Minibinder design against a DUF4357 domain-containing protein

The target was a DUF4357 domain-containing protein from Eubacteriales.

Target sequence: MDFYMKSAKNNYLARLTYTEGQFVLKKGSTVSQNVSNHFKSYKTVIKRREEAGIKDDELTLKKDIVFNSSSVAGEFVCGSSCNGPSSWKTESGITLKEWMQSL

Starting binder: SSSYLISFLFEITEKIGAQIEEITFKISEIEEALEAVRRGEASGSEETQEERARRLARLKAQLRQLSREFRQLKMILQALMRAQ

Computed backbone of the complex, before any changes:
Amino acid sequence: MDFYMKSAKNNYLARLTYTEGQFVLKKGSTVSQNVSNHFKSYKTVIKRREEAGIKDDELTLKKDIVFNSSSVAGEFVCGSSCNGPSSWKTESGITLKEWMQSL
Amino acid sequence: SSSYLISFLFEITEKIGAQIEEITFKISEIEEALEAVRRGEASGSEETQEERARRLARLKAQLRQLSREFRQLKMILQALMRAQ
Repeated sequence: MDFYMKSAKNNYLARLTYTEGQFVLKKGSTVSQNVSNHFKSYKTVIKRREEAGIKDDELTLKKDIVFNSSSVAGEFVCGSSCNGPSSWKTESGITLKEWMQSL
Repeated sequence: SSSYLISFLFEITEKIGAQIEEITFKISEIEEALEAVRRGEASGSEETQEERARRLARLKAQLRQLSREFRQLKMILQALMRAQ
């Protein structure tokens, strides 16, 4: 099942695939330019972005990235604190939390 | 179907998954510190050989503890995924 986070204001569009308890942030997803330095996961997001080749002039993922938490994937994308279950949405606008409750 | 059970297990899975991500980062920090010691990089002060050996031992002990916690959390996560 595919989920999306997007922001015209912060210029990102990301696709997350949920499969058997794992979250795969898909190649071609874009991430926010800035990363806040005042949230708990700041250092983790910076390091993982560097490992993925994300830099000031390259904000597009070149390969899939696996996460164990939708909130951690969301923080990677938006560069700030993120509630993954309420922020990731299907194409039709159903949240990840609502989708999980409907299974 | 048991939608409330599935939702509850998902919330726990999210928490365990976030803990695994945090421990992975801590392990990488310790591994970088260990590599710096192996390269002979100073901690910003003059260290005796005994002080350096104690610092190396502490870093190795921390890595062992975090590695055990990582394995335990991975086992819990796998069990949670099987229950869903």

All structures and binding outcomes here were computed, not measured.

1. The first step combined E21->R and M81->S. Binder E21 had formed a salt bridge with target R48 and hydrogen-bonded to the N68 backbone, while M81 lay against target G21. The variant was predicted to bind far worse and could not be placed reliably. Arginine may have been repelled by R48, though neither mutation was tested alone.

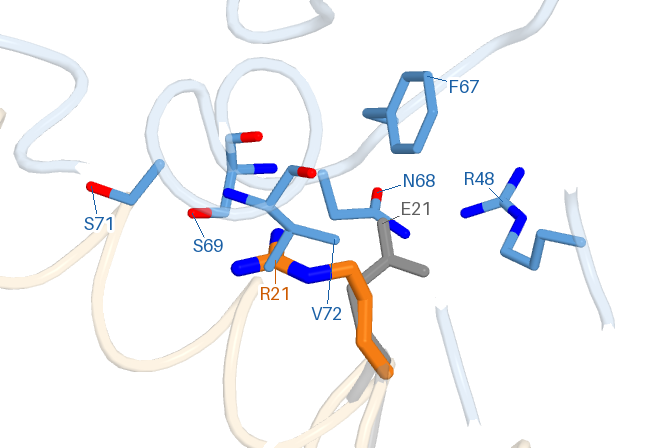
E21->R overlaid on the earlier pose near target R48 and N68, with the old side chain gray, the new one orange and target residues blue. Dashes in these pictures mark polar contacts in a single prediction; only those that persist from model to model count as bonds in the text.

2. E21->R was next paired with F25->H, replacing a ring that rested on target K43, T44 and K47. This was expected to be a much weaker binder. No dependable pose emerged, making the charge reversal shared with step 1 a likely cause.

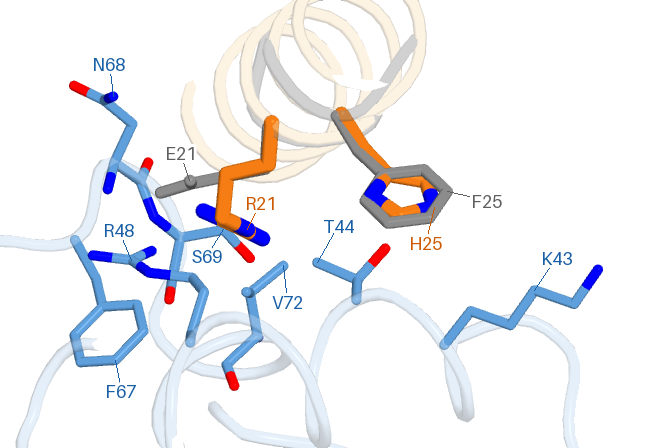
E21->R and F25->H overlaid on the earlier pose near target T44, R48 and N68.

3. F10->V came with G17->L. Binder F10 had nestled among target F23, P85, L96 and M100, while G17 only grazed target N68 and S69. The pair underperformed in silico. The binder shifted, V10 kept only target P85, and L17 gained nothing. Valine was probably too small for this hydrophobic patch.

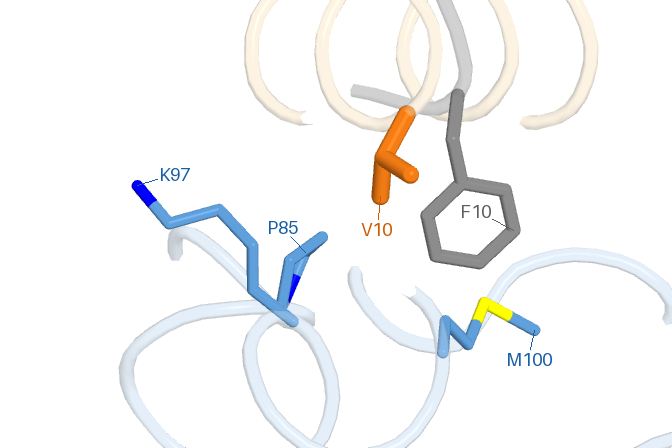
F10->V near target P85, K97 and M100, with the old binder overlaid on the new pose.

4. This step made I6->P and E14->H. Binder I6 had touched target L103, and E14 had hydrogen-bonded with target S69, S70 and S71. The mutations were expected to reduce affinity sharply, and left no reliable pose. Proline may have disrupted the first helix, histidine may have suited the serines poorly, or both.

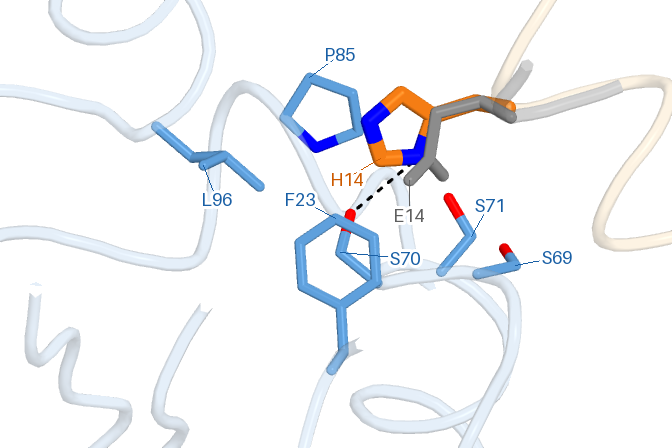
E14->H beside target S69, S70, S71 and P85.

5. E14->N, at the same serines, accompanied Q84->V, at a terminal residue that brushed target Y18. Predicted binding was far worse. The complex could not be modelled with confidence, hinting that a neutral amide could not replace the carboxylate at binder position 14.

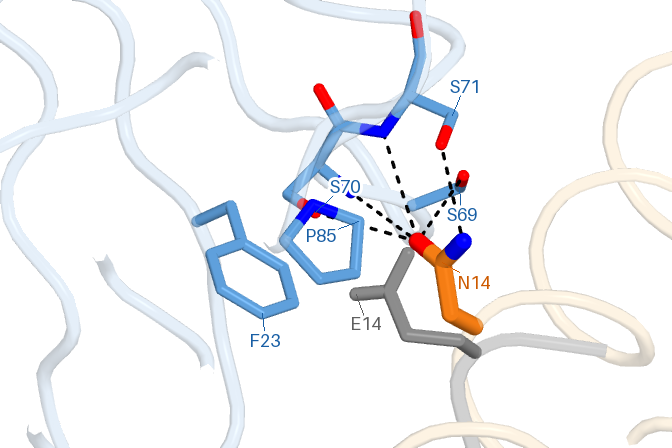
E14->N beside target S69, S70 and S71.

6. E11->L, F25->M and K74->D were made together. Of the old residues, only F25 had steady contacts, with target K43, T44 and K47. The combination was expected to hurt. L11 reached target P85, M25 lay along target T44, K47 and R48, and D74 stayed out of contact, none of which clearly explained the loss.

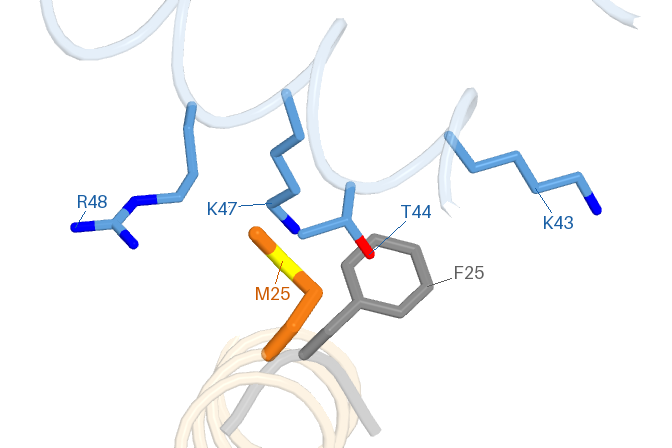
F25->M near target K43, T44, K47 and R48.

7. F10->T alone replaced the ring in the target's F23, P85, L96 and M100 patch. The design was predicted to bind worse. Threonine merely skimmed target M100, and a new contact between binder I6 and target Q101 did not compensate. As with valine, lost hydrophobic bulk was the likely reason.

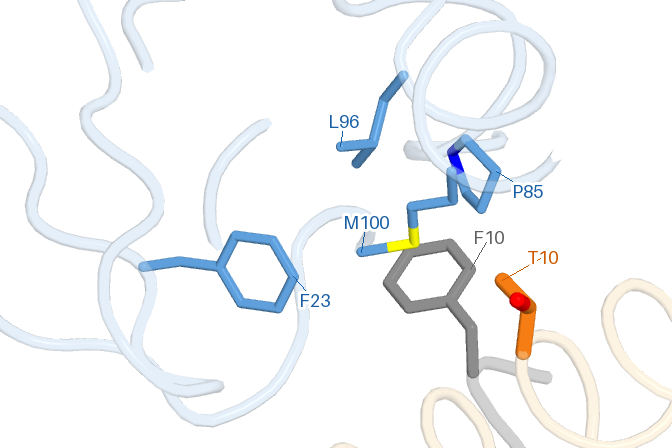
F10->T near target F23, P85, L96 and M100.

8. M81->R changed the second-helix residue lying against target G21. It outperformed the starting design in silico and became the best design so far. Arginine kept that contact and added a hydrogen bond to the G21 backbone, which methionine's side chain could not donate and which probably explained the gain.

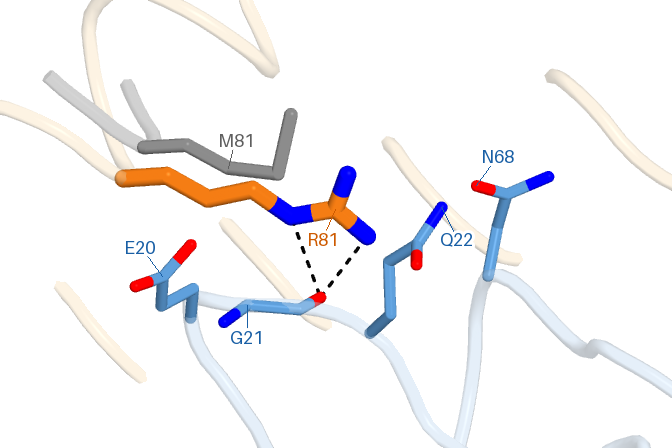
M81->R near target E20, G21 and Q22.

9. This step combined E14->D, E21->D and E29->Q. Binder E14 had engaged the target serines, E21 had met target R48, N68 and V72, and E29 had no lasting partner. The set was expected to enhance affinity and was carried forward. D14 added hydrogen bonds with target S69 and S71. D21 traded its salt bridge for a bond from its own backbone to target R48, and gained contacts with target F67, N68 and S69. Q29 hydrogen-bonded to target E51. The shorter acids may have fitted this polar stretch more snugly, but no mutation could be credited individually.

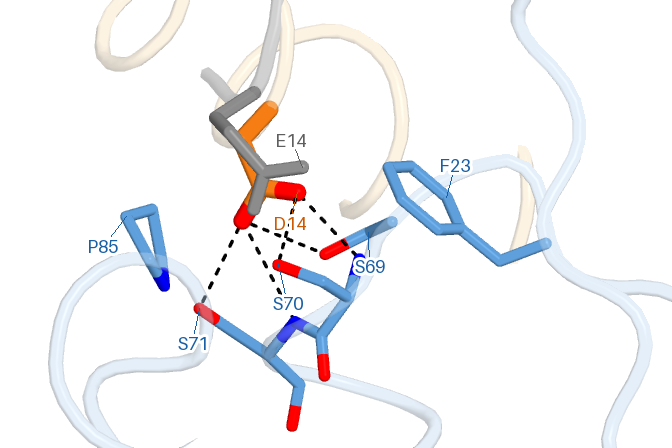
E14->D beside target S69, S70, S71 and P85.

10. E22->Q, F25->W and Q29->K followed. Binder E22 and Q29 had hydrogen-bonded to target T44 and E51, respectively, and F25 had covered target T44, K47, R48 and E51. The variant was expected to be a weaker binder than the best design so far. W25 kept the same neighbors and K29 formed a salt bridge with target E51, but Q22 lost contact and binder D21 lost its bond to target R48. Those losses may have outweighed the new charge pair.

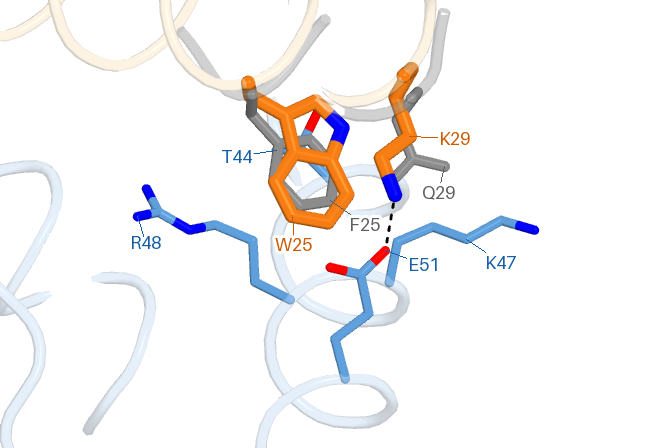
F25->W and Q29->K near target T44, K47, R48 and E51.

11. S3->R and S7->G replaced serines that both touched target Q101. Together they were expected to help, and both were kept. R3 lay against Q101 and hydrogen-bonded to it through its own backbone, while G7 only brushed target K97 and Q101. This end of the helix may have settled more favorably against the target.

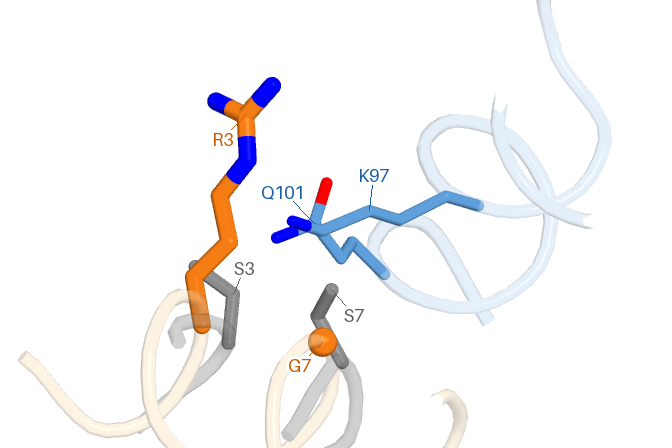
S3->R and S7->G near target K97 and Q101.

12. A83->M altered a binder residue with no steady target contact. Predicted binding was about the same, and the mutation was not kept. Methionine found no partner either.

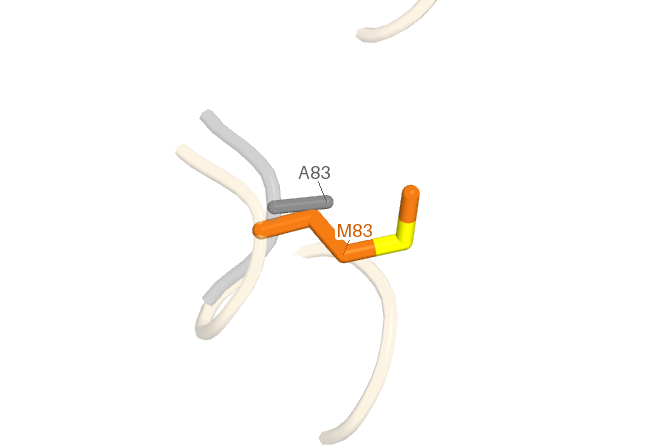
A83->M, with no target residue close enough to draw.

13. F25->H alone replaced the ring lying over target T44, K47, R48 and E51. It was expected to neither help nor hurt, and was set aside. Histidine retained most of that packing and hydrogen-bonded to target E51. This tolerance pointed further toward E21->R as the problem in step 2, although the surrounding design had changed.

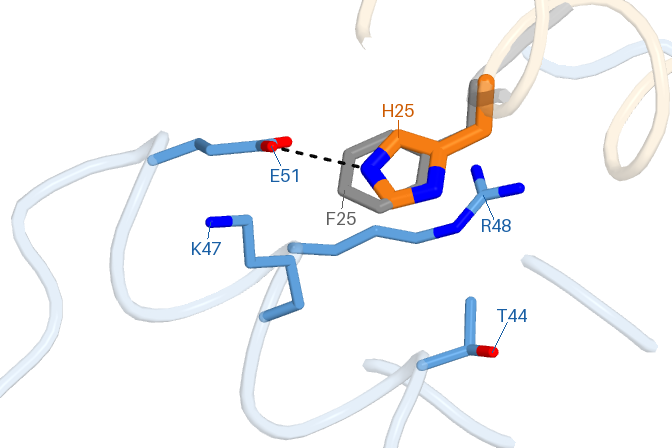
F25->H near target T44, K47, R48 and E51.

14. F10->L, D14->F and F25->D changed the residues facing the target's hydrophobic patch, its serines and its K47 helix, respectively. The variant underperformed severely in silico, with no credible pose. Losing the aspartate's hydrogen bonds may have been enough, though the other mutations could have contributed.

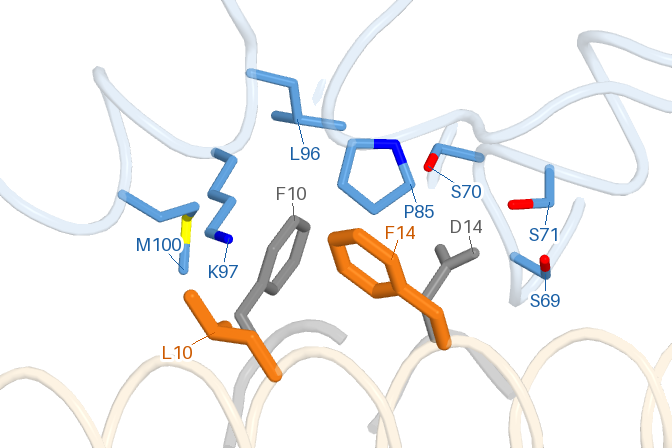
D14->F and F10->L overlaid on the earlier pose near target S70, P85 and M100.

15. E50->G removed a second-helix side chain that had no regular contact with the target. Expected affinity was essentially unchanged, so E50 stayed. Glycine likewise made no contact, suggesting that the position mattered little to the interface.

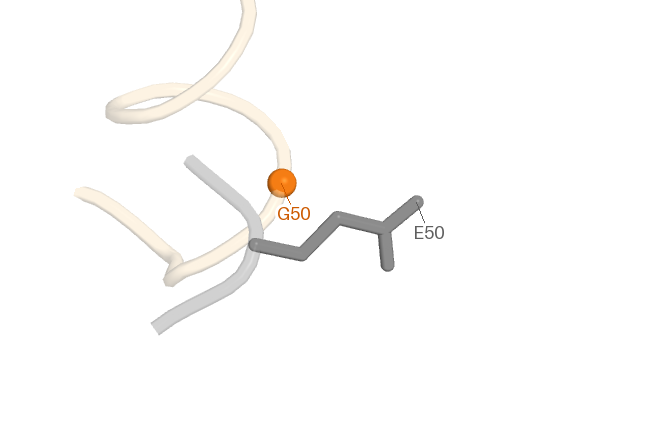
E50->G, with no target residue near enough to show.

16. D14->F by itself replaced the aspartate bonded to target S69, S70 and S71. It was predicted to bind far worse and could not be positioned reliably. A bulky nonpolar ring presumably could not satisfy the hydroxyl and backbone groups that had held the carboxylate.

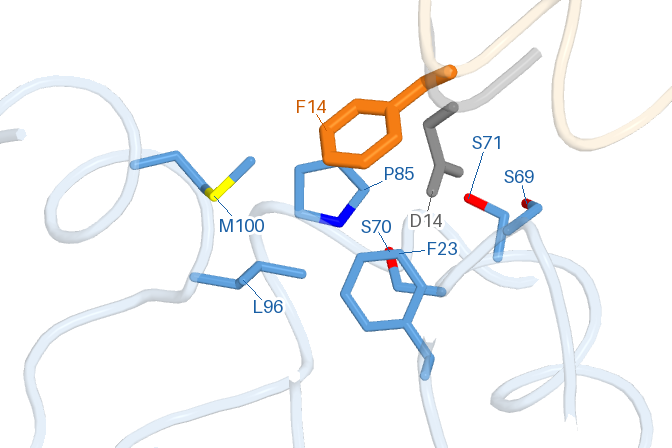
D14->F near target S69, S70, S71 and P85.

17. D14->T, again at the serines, was paired with E32->Q, replacing an acid close to the like-charged target E51. The pair was expected to reduce affinity greatly. Q32 hydrogen-bonded to target E51, but T14 only grazed target S69, S71 and P85, and binder R3, F10 and E11 also lost contacts. Relieving the repulsion apparently could not offset losing the serine network.

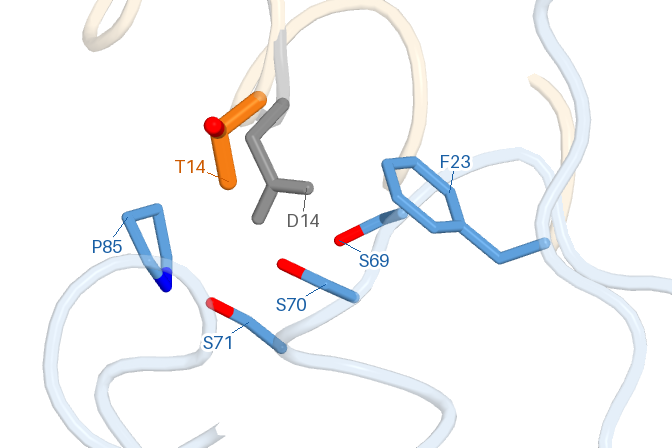
D14->T near target S69, S70, S71 and P85.

18. L77->F came with R81->K. Binder L77 had skimmed target N68, and R81 had bonded to the target G21 backbone. The variant performed about equally in silico and was not adopted. F77 sat more firmly against N68 and binder E22 bonded to target T44, while K81 lost the backbone bond, so gains and losses may have cancelled.

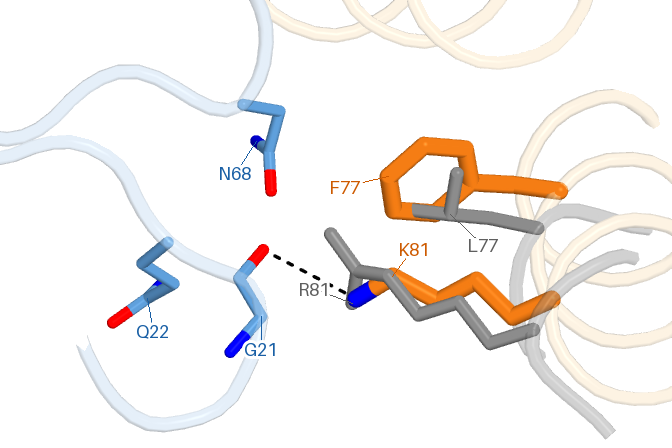
R81->K and L77->F near target G21, Q22 and N68.

19. R3->W replaced the arginine resting on target Q101. It was predicted to bind about as well, and R3 was retained. Tryptophan preserved both the packing and the backbone hydrogen bond, suggesting that a positive charge was unnecessary here.

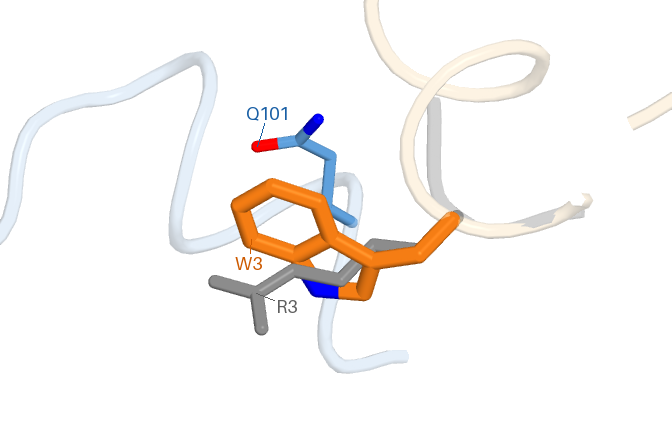
R3->W beside target Q101.

The best design overall came from step 11 and carried S3->R, S7->G, E14->D, E21->D, E29->Q and M81->R. It was predicted to bind far better than the starting design, with a confidently modelled interface.

Final binder: SSRYLIGFLFEITDKIGAQIDEITFKISQIEEALEAVRRGEASGSEETQEERARRLARLKAQLRQLSREFRQLKMILQALRRAQ

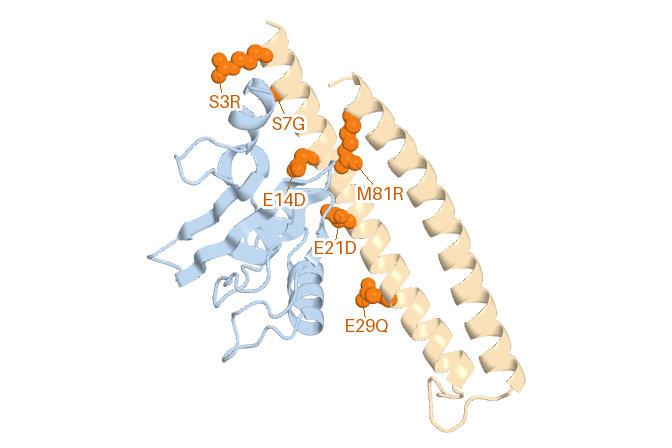
The final complex, with the target pale blue, the binder pale orange and side chains that differ from the start as orange spheres.

The predictions favored an interface carried mainly by binder positions 10, 14, 21 and 25, along one face of the first helix. They favored phenylalanine at 10, against the hydrophobic patch around target P85 and M100, and acids at 14 and 21, hydrogen-bonding along target N68 to S71. Both acids were aspartate in the best design. At 25, phenylalanine and histidine served about equally against target K47, R48 and E51. At the edges, the predictions favored arginine at 81 for the target G21 backbone, and accepted arginine or tryptophan at 3, alongside glycine at 7, near target Q101. They argued against small side chains at 10, arginine at 21 and, most consistently, giving up the acid at 14.